The surface this nanobody covers is where a strand of the target runs alongside a short helical region and its neighbouring loops. It offers exposed backbone, several charged side chains and a few hydrophobic patches. The target is a putative myelin P2 protein from the sea cucumber Stichopus japonicus.

Here is the target sequence: MAVNQYVGSWTHEKSEGLDEFLKAMGVGSIKRKMATTVNPSFRVELDGNKIVIHQKLLMKAKRTVFEFDVERTDQNPLDGKDVQVTETMDGEHWNTKCSNGVTMARSIVDGKLIVKQTFEGVTFQRTFVKAK

And here is the starting nanobody: QVQLVESGGGLVQAGGSLRLSCAASGFTLSNAAAHWYRQAPGKEREWVAAILIGEGFTHYADSVKGRFTISRDNAKNTVYLQMNSLKPEDTAVYYCNVNAILKGGSYRSYWGQGTQVTVSS

A model of the two together, with the target as the first chain:
């Protein structure tokens, strides 16, 4: 029910605080500059009790299937290493906890999808608009 | 206010060439990332090429490598896509996308309205 507001296709509108977030994660200046080229998009679908996310990031496409409250193994996009990930729905907020210390919080505000990522107290935010 | 306007699309025979333009207004491209995407009827929008304006770094989808070239003209605040050796499979609406860098390292993504490219066999 609460997840239904996230269903659909989402295109990137803006990012805030990415440079400081990546610094906190130890990312070098060249890679931080390259990160401003990212223009992610994704589509969220429901499949019974499972959530399917189709992500696009330049040439890379990724399909993730998960159940809320069920830990899965995924890969850190920065270094490709395994991380354990759990997605939860807390009221209308879709939260993510990663074993590497990254957390994410998703919410819908005025019809836009707000995604906040936090590491060691440093947060960056992306805003997405619904695609038609 | 930021605007991106694509132009240069049209009908061309297979093997031909077109040059697309994406003119930006309302900000200066000198510290930006620009992309070309395309969307064929009934298909999802796909990424074609990218340029990091300040550094000049370019990157291409495998399907267009060696045939397409992304470039920019900072004096005209414009990004180009030179498309050579066009194939019917290149038929699509082509969209310009720009990530404009704001204060504090934030960036905002803008999209143009698209320009139609049709390649006849």
């Amino acid at each position: 029910m609460a997840v239904n507001q996230y269903v659909g296709s989402w295109t990137h509108e803006k990012s805030e605080g990415l440079d400081e977030f990546l610094k906190a994660m130890g990312v070098g200046s060249i890679k931080r500059k390259m990160a401003t080229t990212v223009n992610p998009s994704f589509r969220v679908e429901l499949d019974g009790n499972k959530i399917v996310i189709h992500q696009k990031l330049l040439m890379k496409a990724k399909r993730t299937v998960f159940e809320f409250d069920v830990e899965r193994t995924d890969q850190n996009p920065l270094d490709g290493k395994d991380v354990q990930v759990t997605e939860t729905m807390d009221g209308e907020h879709w939260n993510t906890k990663c074993s590497n210390g990254v957390t994410m919080a998703r919410s819908i505000v005025d019809g836009k999808l707000i995604v906040k990522q936090t590491f060691e107290g440093v947060t960056f935010q992306r805003t997405f608009v619904k695609a038609k | 206010q930021v605007q991106l306007v694509e132009s240069g699309g049209g009908l061309v025979q297979a093997g031909g060439s077109l040059r697309l333009s994406c003119a930006a207004s309302g900000f200066t491209l000198s510290n930006a990332a620009a992309h070309w995407y395309r969307q064929a009827p009934g298909k999802e929008r796909e990424w074609v090429a990218a340029i990091l304006i300040g550094e000049g770094f370019t990157h291409y989808a495998d399907s267009v490598k060696g045939r397409f070239t992304i470039s920019r003209d900072n004096a005209k605040n414009t990004v180009y896509l030179q498309m050579n050796s066009l194939k019917p499979e290149d038929t699509a609406v082509y969209y310009c996308n720009v990530n404009a860098i704001l204060k504090g390292g934030s960036y905002r993504s803008y999209w143009g309205q698209g320009t139609q490219v049709t390649v006849s066999s």

We number each chain sequentially, without an antibody numbering scheme. All the structures and binding effects are computed, and only experiments could confirm them.

At the start, the binder's CDR3 loop pairs its backbone with target Glu13 and Ser15. CDR1 and CDR2 meet the helix carrying target Lys33 and Thr37, while the binder's framework residue Trp47 rests against target Leu58 and Met59. Each candidate is built from the best design so far, our working design, and compared with it.

## Candidate 1: position 33

We begin in CDR1, with valine in place of Ala33. The alanine sits against target Thr37.

This candidate is predicted to bind more weakly, so alanine stays. No reliable bound arrangement emerges, leaving us without new contacts to inspect. Perhaps a branched side chain needs more room than the helix allows.

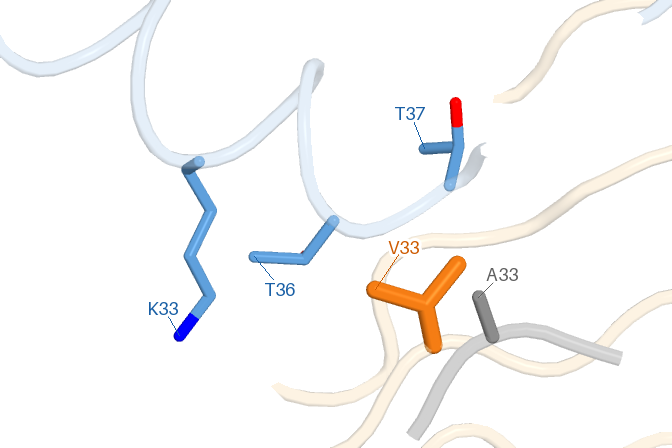
Valine in place of Ala33 is shown near target Lys33, Thr36 and Thr37, with the old side chain gray, the new one orange and the target's residues blue. Only one of the repeated predictions is pictured each time, with dashes for its possible hydrogen bonds; the discussion ignores those that don't recur across predictions.

## Candidate 2: position 105

Now take tyrosine in place of Gly105, a CDR3 residue with no lasting contact with the target.

Predicted binding is stronger, and Tyr105 enters the working design. It lies against target Asp19, Arg32, Lys33 and Thr36. Binder Gly104 also gains a backbone hydrogen bond with target Asp19, and binder Leu52 reaches target Lys33. The ring probably helps by covering unused surface, since arginine and lysine have long hydrocarbon stems that suit an aromatic neighbour.

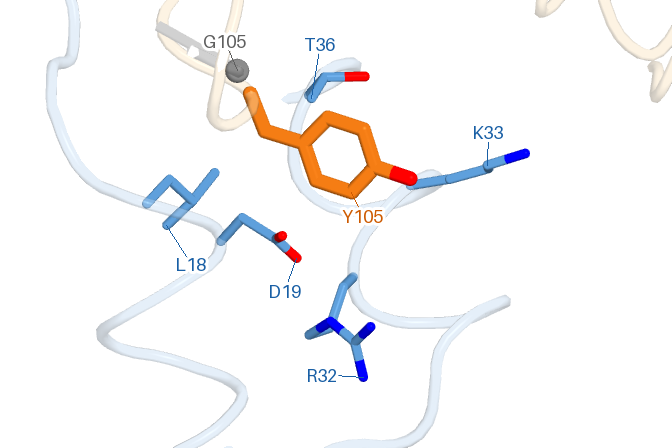
Tyrosine in place of Gly105 appears with target Asp19, Arg32, Lys33 and Thr36.

## Candidate 3: position 109

Further along CDR3, we have tyrosine in place of Ser109. The serine hydrogen-bonds to target His12 and Asn39 and pairs its backbone with target Glu13.

The swap is computed to be strongly unfavorable, and we keep serine. The binder can no longer be placed with confidence. A plausible reading is that tyrosine is too large for a spot where the backbones run so close together.

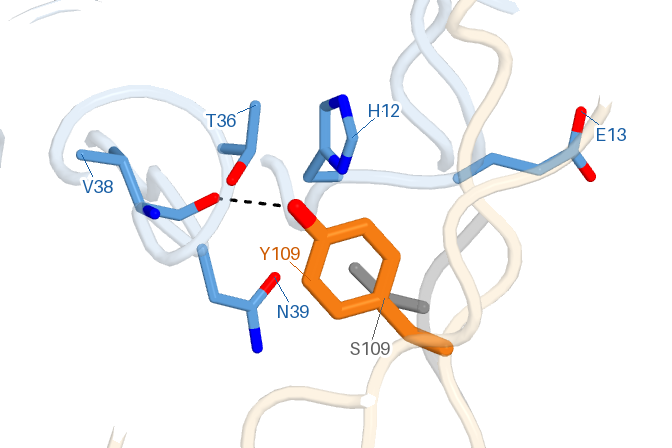
Tyrosine in place of Ser109 is drawn beside target His12, Glu13 and Asn39.

## Candidate 4: position 54

Over in CDR2, consider serine in place of Gly54, which has no steady partner on the target.

This candidate outperforms the working design in silico, so Ser54 is carried forward. The serine finds no steady partner either. Elsewhere, binder Arg108 gains a salt bridge to target Glu13, and binder Ser109 loses its hydrogen bond to target His12. These distant changes offer no clear explanation.

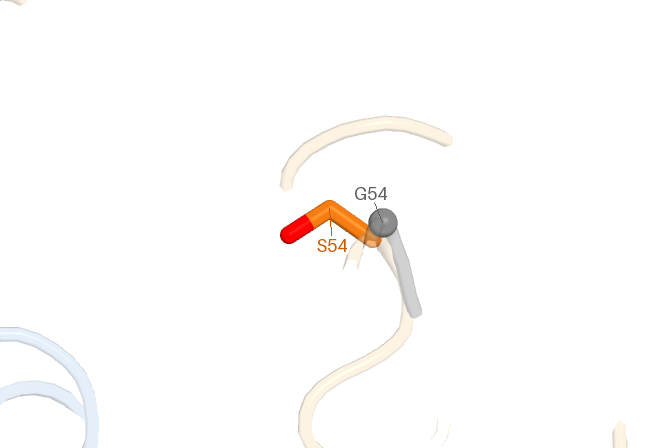
Serine in place of Gly54 is shown with no target residue near enough to draw.

## Candidate 5: position 109

Next is threonine in place of Ser109. At this point the serine touches target His12 and Glu13, pairs with the latter's backbone, and hydrogen-bonds to target Asn39.

The candidate is predicted to bind more tightly and becomes our working design. Threonine keeps the backbone pairing and the bond to target Asn39, and it both touches and hydrogen-bonds to target His12. Its branched shape favors an extended backbone, which may steady this stretch of CDR3.

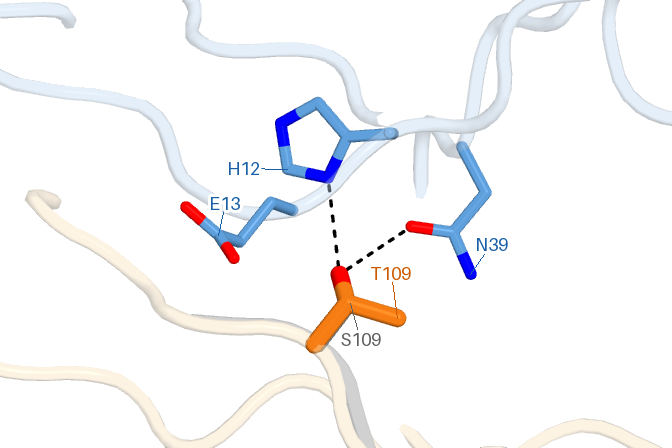
Target His12, Glu13 and Asn39 are drawn around threonine in place of Ser109.

## Candidate 6: positions 100 and 104

Two CDR3 swaps arrive together: arginine in place of Ala100 and asparagine in place of Gly104. The alanine has no persistent target contact, while the glycine's backbone bonds to that of target Asp19.

The pair is computed to be favorable, and both are kept. Arg100 makes no persistent contact either. Asn104 nestles against target Gly17 and Glu20, pairs its backbone with target Leu18 and Asp19, and hydrogen-bonds to the backbone of target Glu20. Binder Arg108 loses its salt bridge to target Glu13. Asparagine looks the likelier contributor, since the start of a helix exposes backbone groups to polar partners, but neither swap is tested alone.

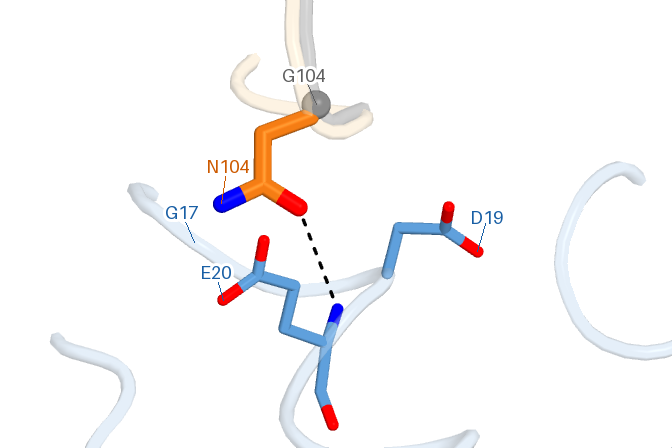
Asparagine in place of Gly104 appears beside target Gly17, Asp19 and Glu20.

## Candidate 7: positions 57 and 107

Here we have tyrosine in place of Phe57 in CDR2, and lysine in place of Tyr107 in CDR3. Phe57 touches target Met34. Tyr107 lies against target His12, Ser15 and Thr36, and hydrogen-bonds to target Arg126 and the backbone at target Ser15 and Val38.

Predicted binding is far weaker, so neither swap survives. The binder shifts, with Lys107 bonding to target Asn39 and the backbone of target Thr36 and Thr37, and Tyr57 touching target Ile30 and Met34. Although other contacts form, binder His35 loses target Thr37 and binder Trp47 loses target Leu58. A flexible lysine probably cannot hold the seat the ring occupied, though the CDR2 swap may share responsibility.

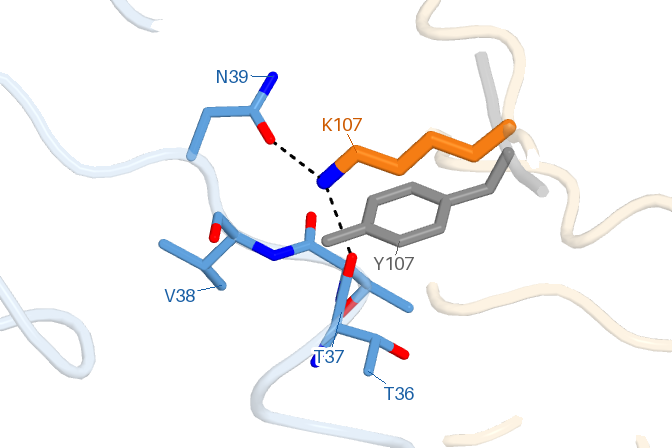
Lysine in place of Tyr107 is shown near target Thr36, Thr37, Val38 and Asn39, with the old binder overlaid on the new pose.

## Candidate 8: positions 52 and 108

This candidate has phenylalanine in place of Leu52 and serine in place of Arg108. The CDR2 leucine rests on target Lys33, Met34 and Thr37. The CDR3 arginine lies against target Lys14, bringing like charges together.

It underperforms in silico, and the working design stands. Phe52 meets the same residues as leucine, Ser108 only grazes target Glu13 and Lys14, and binder Glu55 stops packing against target Lys33. Lost packing may outweigh the relief of charge repulsion, or the ring may fit the helix less well. We cannot separate the two.

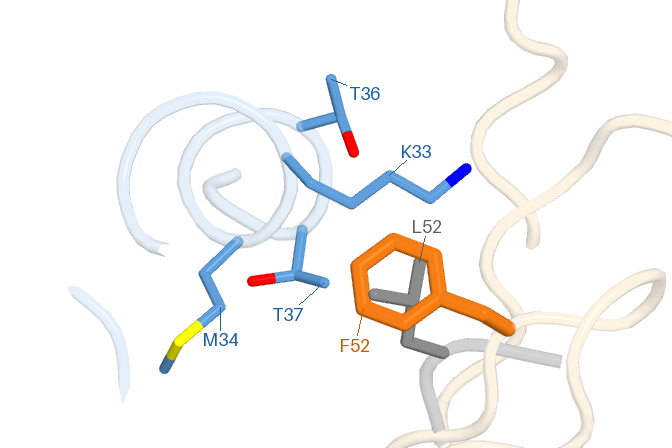
Phenylalanine in place of Leu52 is drawn with target Lys33, Met34 and Thr37.

## Candidate 9: position 109

Now consider serine in place of Thr109. The threonine touches target His12, hydrogen-bonds to it and to target Asn39, and pairs with the backbone of target Glu13.

This version is predicted to bind more weakly, so threonine remains. Serine makes the same hydrogen bonds here, which suggests that threonine's advantage comes from its extra methyl group, through shape or backbone preference.

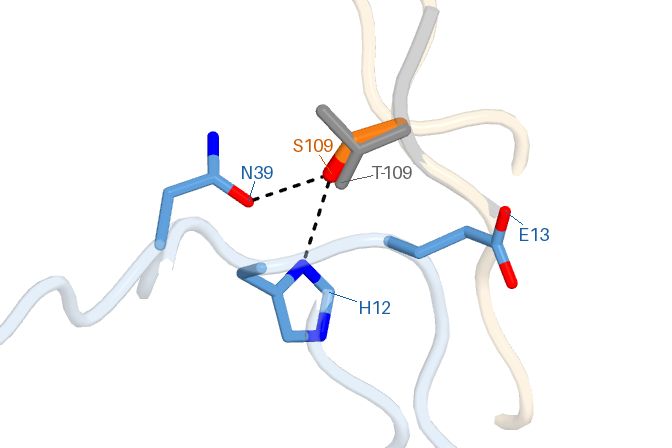
Serine in place of Thr109 appears with target His12, Glu13 and Asn39.

## Candidate 10: positions 108 and 109

Neighbours change together: tyrosine in place of Arg108 and leucine in place of Thr109. The arginine sits against positively charged target Lys14, and the threonine bonds to target His12, Asn39 and the Glu13 backbone.

Together they are computed to be favorable, and both join the working design. Tyr108 lies against target Lys14 without a competing charge. Leu109 gives up the side-chain hydrogen bonds but keeps the backbone pairing and fits against target His12, Glu13 and Asn39. Binder Ser106 also gains contact with target Glu16. Reduced repulsion, better filling of space, or both could account for the gain.

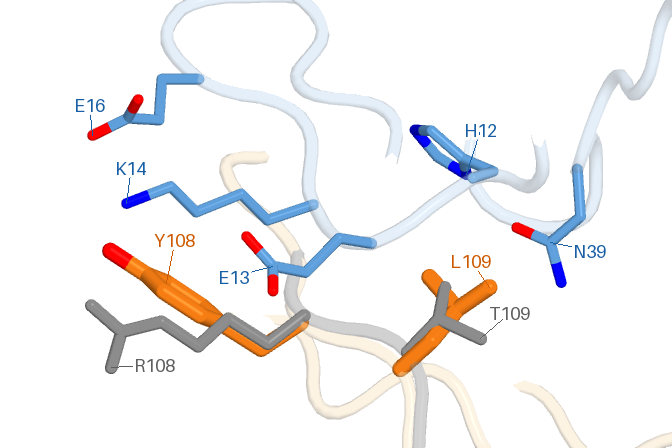
Tyrosine in place of Arg108 and leucine in place of Thr109 are shown with target His12, Glu13, Lys14 and Asn39.

## Candidate 11: positions 107 and 108

Take phenylalanine in place of Tyr107, with leucine in place of Tyr108. Besides packing, Tyr107 hydrogen-bonds to target Arg126 and the backbone of target Val38. Tyr108 touches target Lys14.

The candidate underperforms by a wide margin in silico, and both tyrosines stay. Phe107 preserves the packing and the backbone pairing with target Ser15, but loses the bonds to target Val38 and Arg126. Leu108 still touches target Lys14, while binder Ser106 loses target Glu16. The missing hydroxyl is a natural suspect, although losing the neighbouring ring may matter too.

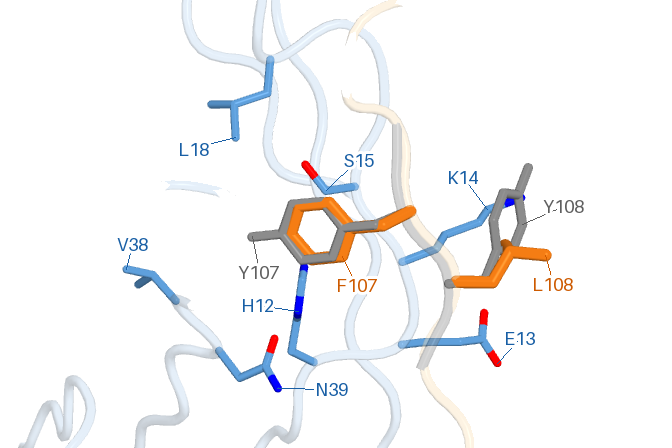
Phenylalanine in place of Tyr107 and leucine in place of Tyr108 appear near target His12, Lys14, Ser15 and Val38.

## Candidate 12: position 107

Here the only swap is leucine in place of Tyr107, whose side chain sits among target His12, Ser15 and Thr36 and bonds to target Val38 and Arg126.

Predicted binding is weaker, and tyrosine is retained. Leucine keeps only the backbone pairing with target Ser15 and the contact with target Thr36. Binder Tyr105 gains target Leu18, but binder His35 and Ser106 lose packing. The site seems to prefer a ring with a polar tip. Yet leucine also lacks the hydroxyl and costs less than the previous pair, so that group alone probably does not explain the larger drop.

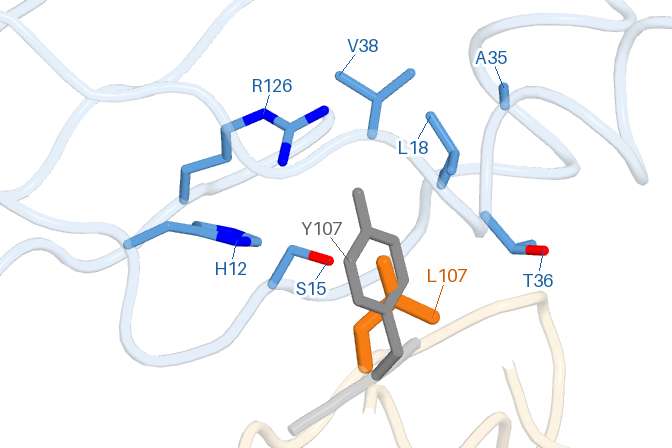
Leucine in place of Tyr107 is drawn among target His12, Ser15, Thr36, Val38 and Arg126.

## Candidate 13: position 52

Back in CDR2, we have tyrosine in place of Leu52, which rests on target Lys33, Met34 and Thr37.

This candidate is predicted to bind much more weakly, so leucine stays. Tyr52 touches target Met34 and Thr37 and hydrogen-bonds to the methionine's backbone, but leaves target Lys33. Binder Phe57 loses target Met34, while binder Tyr107 gains a bond to the backbone of target Ala35. The larger side chain may disturb packing along the helix by more than the new bonds repay.

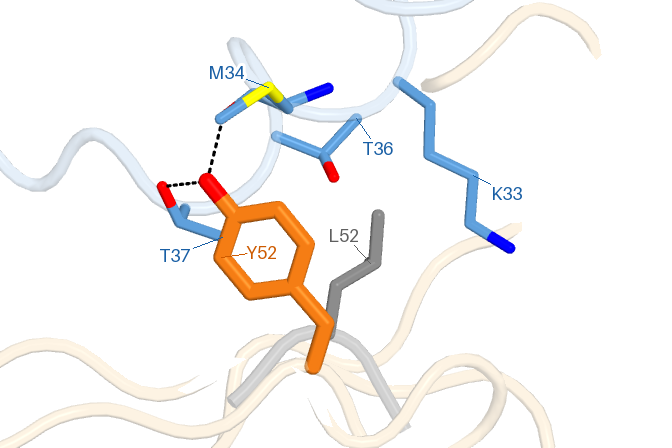
Tyrosine in place of Leu52 is shown beside target Lys33, Met34 and Thr37.

## Candidate 14: position 108

Consider phenylalanine in place of Tyr108, the CDR3 ring lying against target Lys14.

Predicted binding is essentially unchanged, and the working design keeps tyrosine. Phenylalanine makes the same contact, so the hydroxyl appears to add little here.

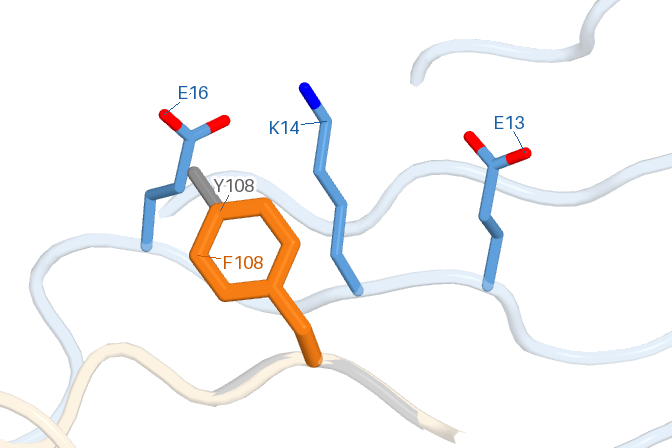
Phenylalanine in place of Tyr108 appears with target Glu13, Lys14 and Glu16.

## Candidate 15: position 104

Now we have isoleucine in place of Asn104. The asparagine touches target Gly17 and Glu20 and bonds to the target backbone from Leu18 through Glu20.

The swap is computed to be highly unfavorable, and asparagine remains. Isoleucine merely brushes target Gly17, and those hydrogen bonds disappear. Binder Ser106 loses target Glu16, although binder Glu44 gains a salt bridge to target Arg43. Glycine and asparagine both tolerate backbone turns that isoleucine resists, so loop shape may matter alongside polarity.

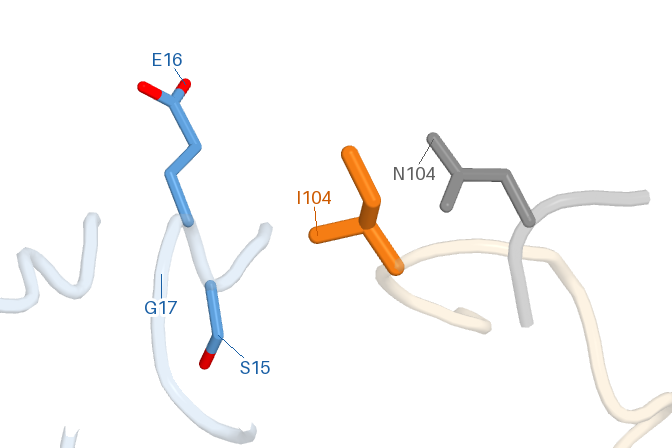
Isoleucine in place of Asn104 is shown near target Ser15, Glu16 and Gly17, with the old binder overlaid on the new pose.

## The design we arrive at

The best design overall is candidate 10, which is predicted to bind far more tightly than the starting nanobody. It carries Ser54, Arg100, Asn104, Tyr105, Tyr108 and Leu109.

Here is its sequence: QVQLVESGGGLVQAGGSLRLSCAASGFTLSNAAAHWYRQAPGKEREWVAAILISEGFTHYADSVKGRFTISRDNAKNTVYLQMNSLKPEDTAVYYCNVNRILKNYSYYLYWGQGTQVTVSS

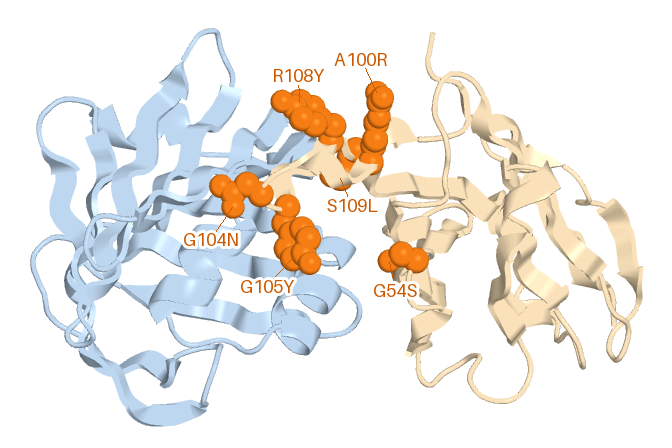
The whole final complex is shown with the target pale blue, the binder pale orange and the side chains that differ from the start as orange spheres.

So what does this target want? The predictions favor a CDR3 that follows the target's exposed backbone from Glu13 to Glu20. In the binder, that means a compact, polar asparagine at 104, a tyrosine at 105 to cover the helical surface, and a tyrosine at 107 that both packs and hydrogen-bonds. At 108, either tyrosine or phenylalanine suits target Lys14. At 109, a medium-sized side chain is favored: threonine over serine, and leucine when accompanied by Tyr108.

Around that loop, the favored design keeps binder Ala33, His35, Leu52, Glu55 and Phe57 against the helix, binder Asn97 and Asn99 bonded to target Asn39, and framework Glu44 and Trp47 on the target's Lys56 to Met59 stretch, though most of these go untested. The predictions argue against extra bulk at binder positions 33 and 52, a large ring at 109, isoleucine at 104, and giving up the tyrosine at 107.